Researcher: The target is small ribosomal subunit protein uS8 from the Microgenomates group: MVNYPIGDFLIKLKNAALAGRSEVVMPYSKLVFKVAELLKKEKYLRDIKKNEGDLVVDLAYMKKQPVLVEMKLVSKPGRRVYKKVDQLKKLKGLSFYIISTPEGVMTSKEAIKKNLGGEVISEIH

The starting nanobody, numbered sequentially, is: QLQLVESGGGLVQAGGSMRLSCAASRNVDLPLMGWHRQAPGKQRELVAKIYEERTYYADSVKGRFTISRDNTKNTVYLQMNSLKVEDTAVYYCAARAKDELENYWGQGTQVTVSS

Backbone model:
Amino acid sequence: MVNYPIGDFLIKLKNAALAGRSEVVMPYSKLVFKVAELLKKEKYLRDIKKNEGDLVVDLAYMKKQPVLVEMKLVSKPGRRVYKKVDQLKKLKGLSFYIISTPEGVMTSKEAIKKNLGGEVISEIH
Amino acid sequence: QLQLVESGGGLVQAGGSMRLSCAASRNVDLPLMGWHRQAPGKQRELVAKIYEERTYYADSVKGRFTISRDNTKNTVYLQMNSLKVEDTAVYYCAARAKDELENYWGQGTQVTVSS
């Protein structure tokens, strides 16, 4: 069992998107919930619910295709990737990134705006 | 080092069309390519991107612009139709190599739409 709930959540989303499923359920955690909120704000998720001890999310679809095209974990257990603000700016443009910063989990766009570096969790298309 | 070379910019009247091209200097796996633009005094914004066969467009250009790639997937195109004065900007090509995190950027090509 890998103790990496953000990674597990994102992999479940990728697998659901590949399978054409719309719903993903996993144990609730505050951190995963924050990541889900970011994805909903960016329109990769349609809805988020808490159901007792579970987090339930719905993937967004457009023209019967998932909005989530691809997800790649950048940081992994045993190999963390950290970037300063100037390095994050080089990532800006084509991809959406999830960054863990001292002020919380946010998008690379938000981290750059706040002049924060952090751990690059994942790249999302 | 990989270079992106843009071509096709210039002056066009509103309502006209223009096609931008961007070629990579080497045959490298570039699964993600796209176009950004920067108008005077504005920040650079994403216009369109293509990942394998899937495309994305900014709302401001949907229905008017089309992104595509050639068979080698090392050249990306932006077909711009129904051009507006608001489309005036420097257009930059960007690409992401497989297994890299940082983007390659072209030097940009000016597109000017006159009324």

Modeller: Every structure and outcome here reflects a computed view of the interface, not a laboratory measurement.

Researcher: Do the binder mutations L32F and K49L do anything to binding?

Modeller: Yes, they are predicted to weaken it. L32 packs against target L94 and H125, while K49 touches L94 and hydrogen-bonds to its backbone. Leucine cannot make that bond, but the variant has no reliable pose, and either mutation could be responsible.

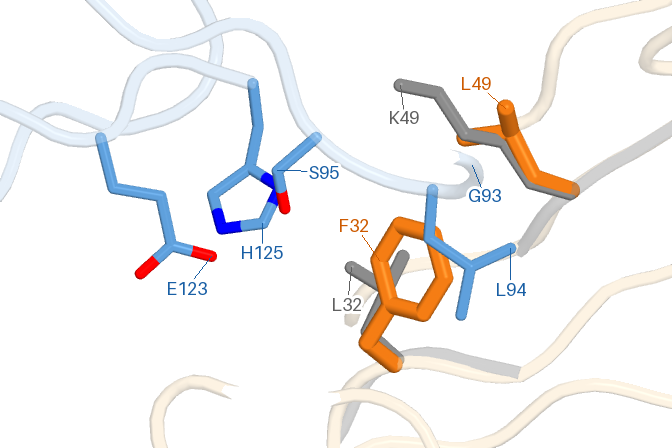
L32F and K49L overlaid on the earlier pose near target L94 and H125, with old side chains gray, new ones orange and target residues blue. Only one of the repeated predictions is pictured each time, with dashes for its possible hydrogen bonds; a bond that most other predictions lack is treated as absent in the text.

Researcher: Does G34I bind less or more avidly than the running best?

Modeller: Less avidly, in the prediction. G34 in CDR1 only grazes target L94, and the variant cannot be placed confidently. There may be no room for a branched side chain.

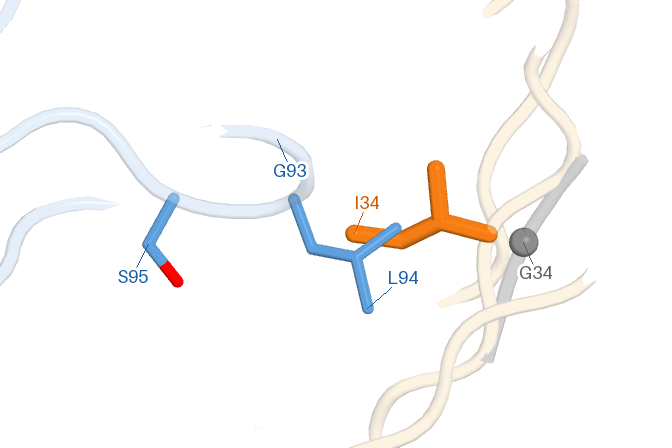
G34I overlaid on the earlier pose near target G93, L94 and S95.

Researcher: Would you keep Y51R with L101H?

Modeller: Drop it; predicted binding suffers. Y51 lies against target V69, E70 and H125, and L101 against target V74. No dependable pose emerges, perhaps because these surfaces suit less polar partners.

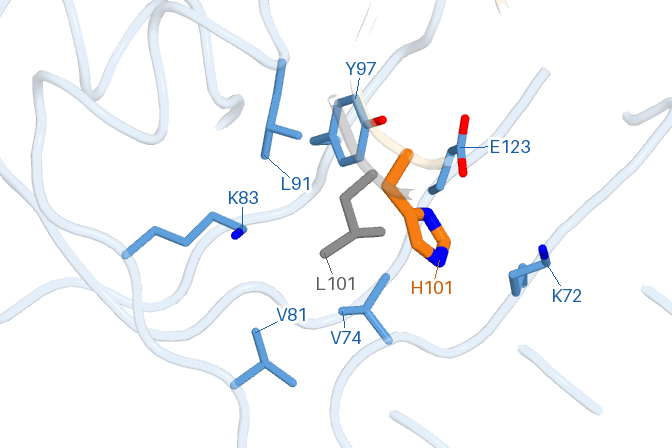
L101H near target V74, L91 and Y97.

Researcher: Would R54F with L101M leave binding unaffected?

Modeller: No, predicted binding rises, and both carry forward. F54 trades arginine's hydrogen bond to the target P66 backbone for packing on Q65, still touching V69. M101 keeps target V74 and the backbone bond to Y97, and also reaches K83 and L91, plausibly because methionine is longer and more flexible.

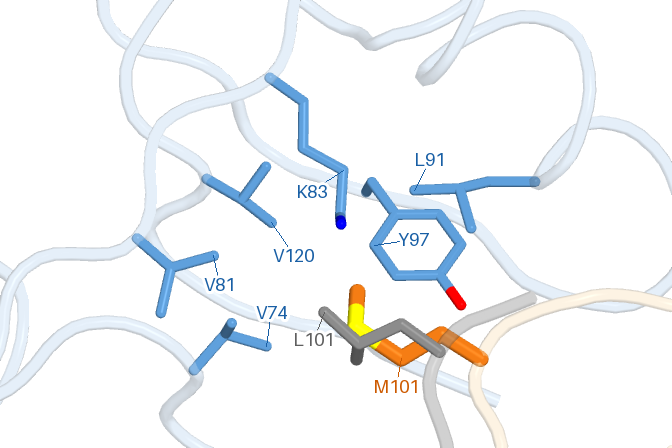
L101M among target V74, K83, L91 and Y97.

Researcher: Do K49F, Y57I, A95G and E102Y make a better or worse binder?

Modeller: A far worse one, as modelled. Beforehand, K49 bonds to the target L94 backbone, A95 brushes L94, E102 rests on target K90, and Y57 has no steady partner. Without a trustworthy new pose, the cause stays unresolved.

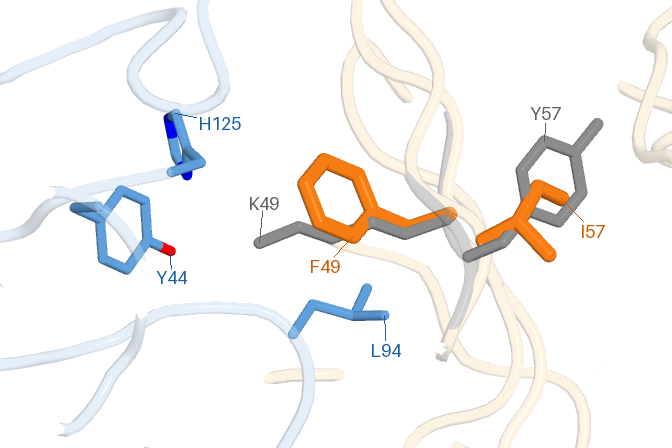
K49F and Y57I overlaid on the earlier pose near target Y44, L94 and H125.

Researcher: Would a variant with P31K, L32I, E52G and R96V bind weaker or stronger?

Modeller: Stronger, the prediction says, making it the running best. R96 bonds to target Y97 and E123 but sits near the like-charged K72. Now V96 packs on target L94, and K31 takes over the E123 salt bridge from a previously idle position. I32 keeps leucine's contacts, and position 52 stays unengaged. Moving the charge may relieve repulsion, though no mutation is isolated.

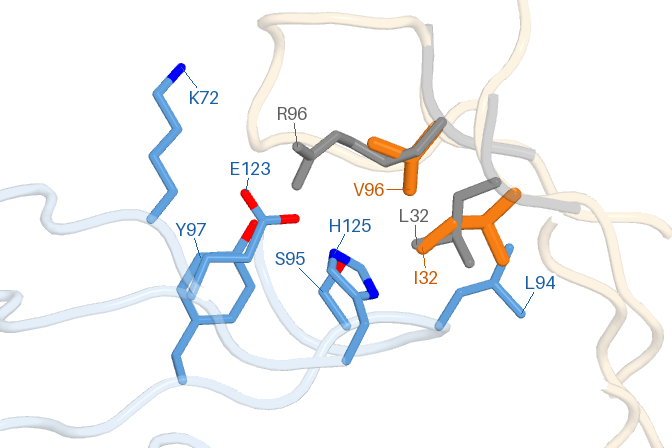
R96V and L32I near target K72, L94, Y97 and E123.

Researcher: Does L30I do anything at all?

Modeller: Not really; it is predicted to be neutral, so L30 stays. Neither side chain steadily contacts the target.

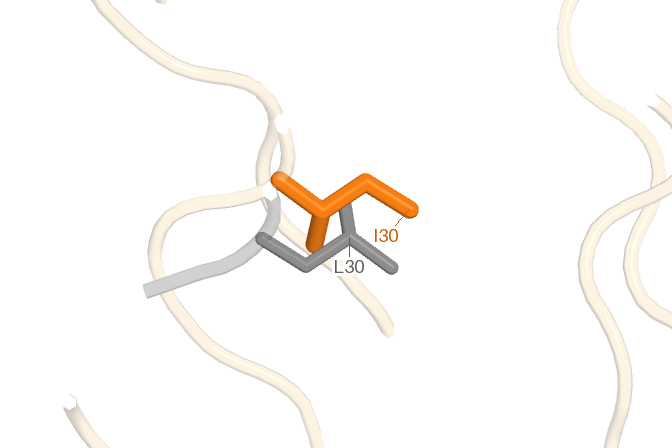
L30I, with no target residue close enough to draw.

Researcher: Does E102W bind less or more avidly?

Modeller: Far less avidly, by prediction. E102 in CDR3 packs against target K90, whereas the variant finds no convincing pose. A flexible acid plausibly suits that lysine better than a bulky, uncharged ring system.

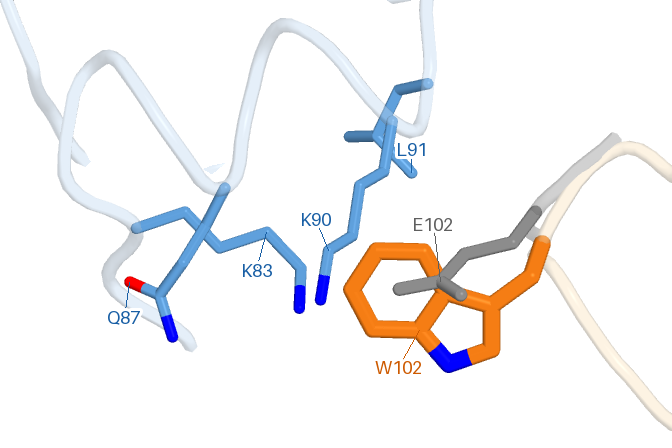
E102W overlaid on the earlier pose near target Q87, K90 and L91.

Researcher: Would you keep E53K or drop it?

Modeller: Keep it; predicted binding improves. Neither residue has a steady target contact. Elsewhere, binder M101 regains target K83, lost in the round that introduced K31, and binder I32 loses target H125. These contacts don't clearly explain the gain.

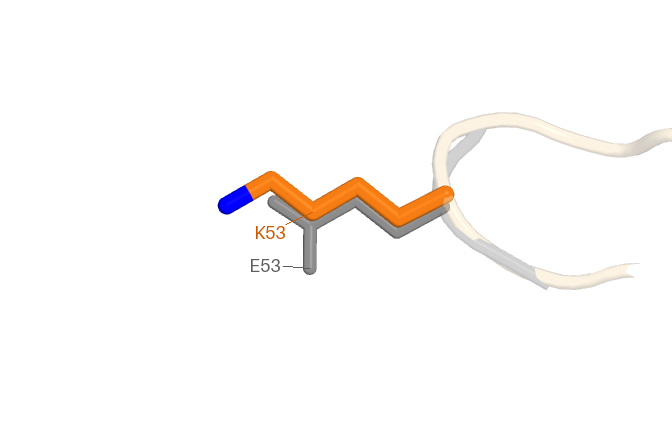
E53K, with the old binder overlaid on the new pose and no target residue close enough to draw.

Researcher: Is it true that F54Y leaves binding unaffected?

Modeller: Yes, essentially, as computed. Both rings lie on target V69, and the hydroxyl appears to add nothing. F54 stays.

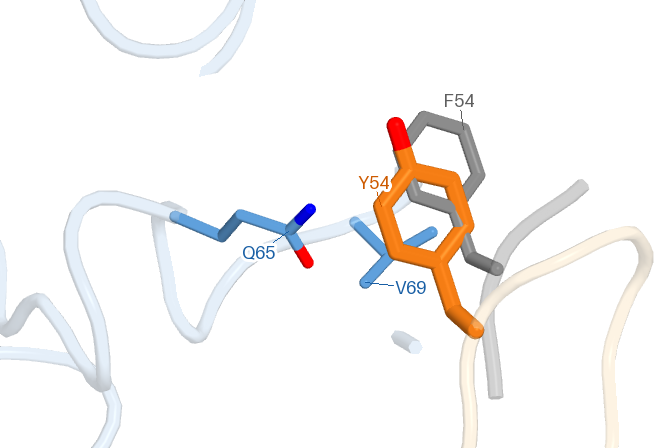
F54Y beside target Q65 and V69.

Researcher: Does M101L make a better or worse binder?

Modeller: A worse one, in the prediction. M101 touches target V74, K83, L91, Y97 and V120; leucine retains only V74 and Y97, including the backbone bond. This reversal isolates methionine's benefit, which probably comes from its reach across a largely hydrophobic patch.

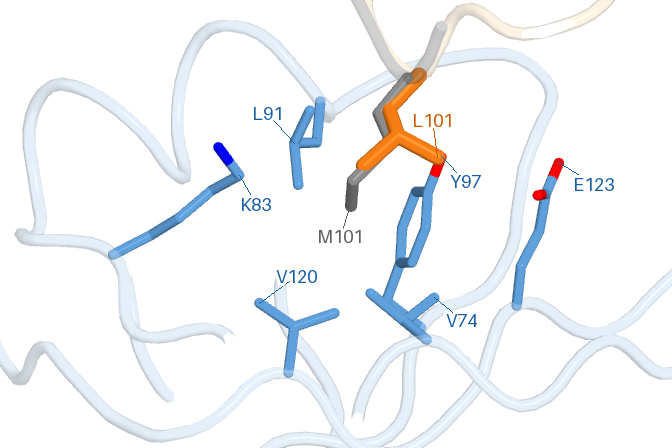
M101L among target V74, K83, L91, Y97 and V120.

Researcher: Would G34V with F54V bind weaker or stronger?

Modeller: Much weaker, as modelled. V34 presses on target L94, which glycine only skims, and position 54 moves from target V69 to M62 and Q65. The pose shifts: binder H36 loses its packing on target G93 and L94, and binder K31 swaps target E123 for E70. Bulk at 34 may displace the binder, consistent with G34I, but F54V could contribute.

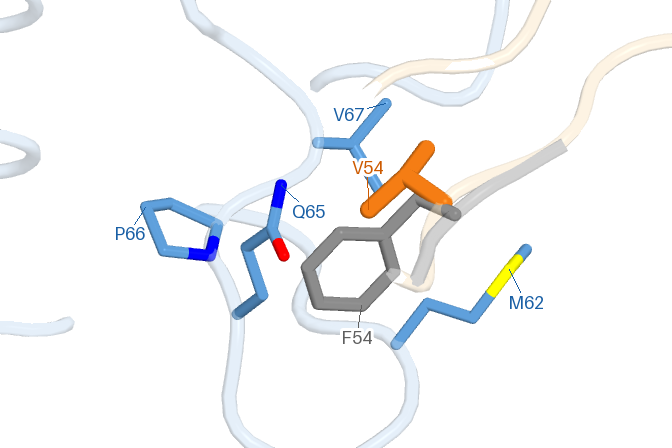
F54V near target M62 and Q65, with the old binder overlaid on the new pose.

Researcher: Does D99W do anything to binding?

Modeller: Not really; the prediction is about the same, and D99 stays. The aspartate hardly reaches target K72, and tryptophan finds no lasting partner. Binder N103 loses a backbone bond to target K90 without evident cost.

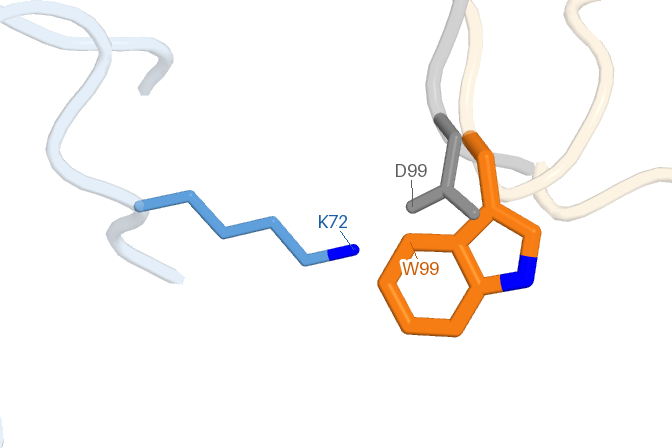
D99W near target K72.

Researcher: With Y51N, A94V, D99E and N103D, is binding less or more avid?

Modeller: It is expected to be far less avid. In the running best, Y51 contacts target E70 and H125, A94 contacts target L94, and D99 is peripheral. N103 hydrogen-bonds to the target backbone at L91, K92 and L94. Aspartate lacks asparagine's donor group, a plausible problem, but the combined changes and uncertain pose prevent assigning blame.

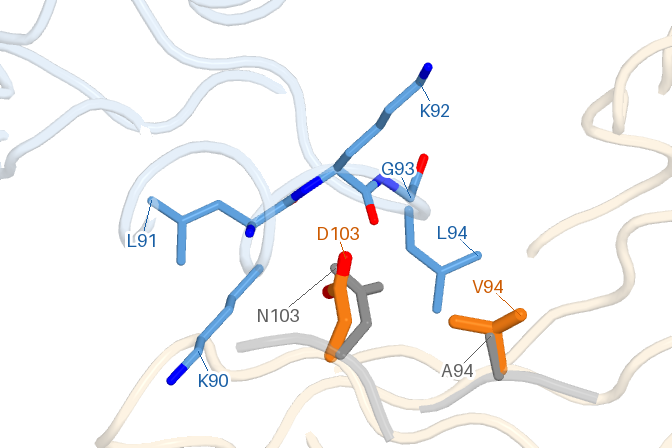
N103D and A94V overlaid on the earlier pose beside target K90 through L94.

Researcher: Would you keep I32W, M33L, Y51R and F54D?

Modeller: Drop them; predicted binding suffers greatly. I32 sits on target L94, which M33 scarcely meets, while Y51 and F54 cover target E70, H125 and V69. Tryptophan might crowd L94, and charges might spoil the aromatic packing, but no reliable pose confirms either idea.

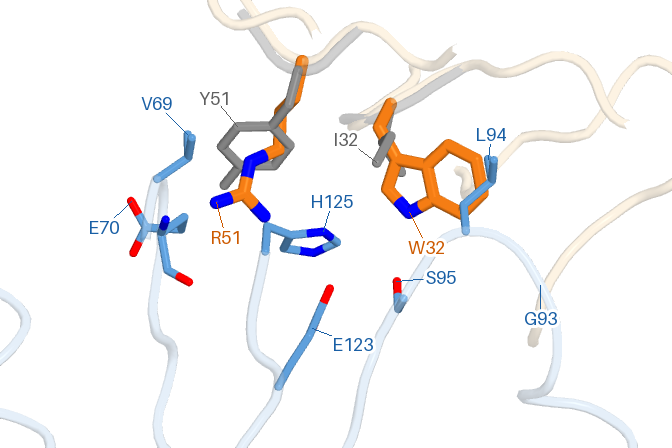
Y51R and I32W overlaid on the earlier pose near target E70, L94 and H125.

Researcher: Would Y51I, V96L, D99G and M101R leave binding unaffected?

Modeller: No, computed binding drops sharply. These replace the residues packing on target E70 and H125, on L94, and on the V74 patch, plus the marginal D99. Arginine's charge may suit that patch poorly, though the pose is unresolved and the effects are entangled.

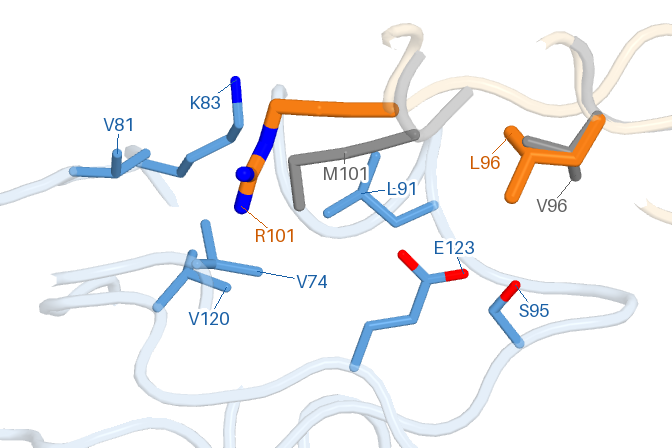
M101R and V96L overlaid on the earlier pose near target V74, L91 and V120.

Researcher: Does Y51N alone make a better or worse binder?

Modeller: A worse one, by prediction. Tyrosine packs against target E70 and H125, whereas asparagine only brushes them and V69. It seems too small and polar to cover that surface.

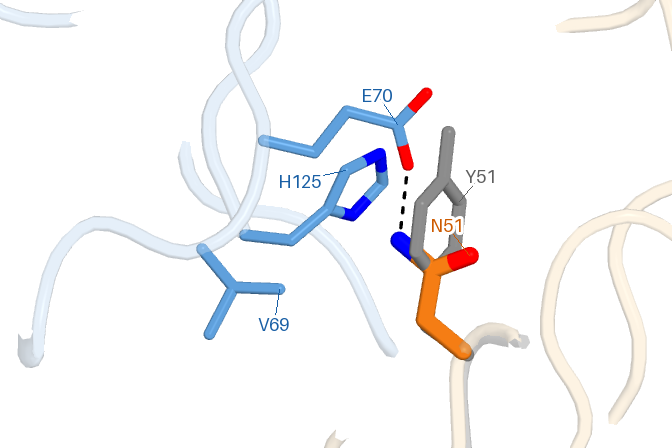
Y51N beside target V69, E70 and H125.

Researcher: Would Y51I with Y56I bind weaker or stronger?

Modeller: Stronger, as modelled, and both carry forward. I51 preserves packing on target E70 and H125, so a ring appears unnecessary. I56 reaches H125, where Y56 has no steady contact. Binder K49 and H36 gain hydrogen bonds to target H125 and the G93 backbone respectively, although binder M101 loses target K83 and its backbone bond to Y97. The pair may fit more closely around H125; neither earns sole credit.

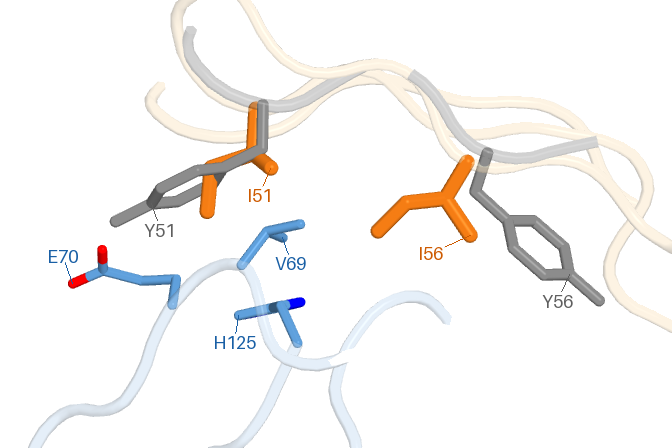
Y51I and Y56I near target V69, E70 and H125.

Researcher: Does M101W do anything to binding?

Modeller: Yes, it greatly weakens predicted binding. Tryptophan keeps target V74 and Y97 and restores the backbone bond, but exchanges L91 for E123. Binder K49 and I56 lose target H125, and binder I51 loses target E70. The rigid bulk may disturb the fit of CDR2 across the interface.

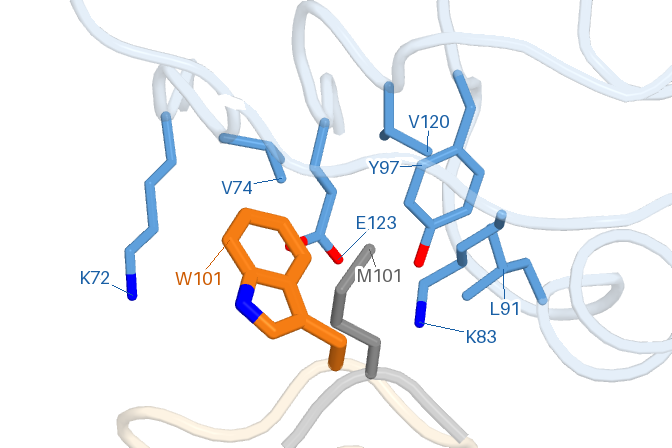
M101W among target V74, L91, Y97 and E123.

Researcher: Which design is best overall?

Modeller: The one carrying P31K, L32I, Y51I, E52G, E53K, R54F, Y56I, R96V and L101M. It is predicted to bind far better than the start, with moderate confidence in its interface.

Its sequence is: QLQLVESGGGLVQAGGSMRLSCAASRNVDLKIMGWHRQAPGKQRELVAKIIGKFTIYADSVKGRFTISRDNTKNTVYLQMNSLKVEDTAVYYCAAVAKDEMENYWGQGTQVTVSS

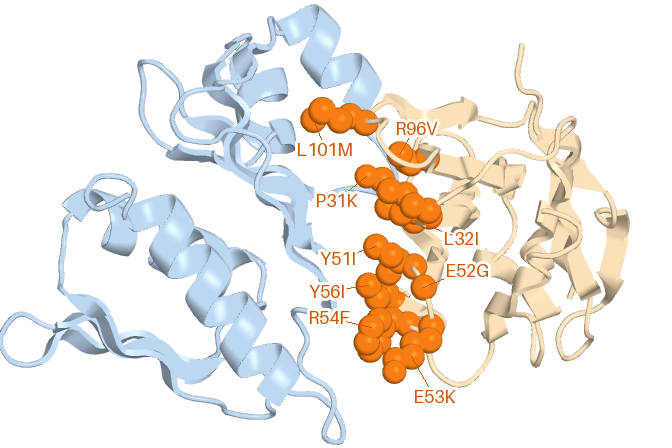
The final complex, with the target pale blue, the binder pale orange and side chains differing from the start as orange spheres.

Researcher: What does this target want from a binder?

Modeller: The predictions favor surrounding target L94 with compact hydrophobic residues, binder I32, A94 and V96, while H36, K49 and N103 hydrogen-bond to the target backbone from L91 to L94. They favor flexible methionine at 101 against target V74, L91 and Y97, and glutamate at 102 beside target K90.

With support mainly from combined mutations, they also favor isoleucines at 51 and 56 around target H125, an aromatic ring at 54 on target V69, and lysine at 31 pairing with target E123. Lysine at 53 helps without a clear contact, while positions 30 and 99 tolerate their single substitutions.

They disfavor branched residues replacing G34, asparagine at 51, leucine in place of M101, and especially tryptophan at 101 or 102.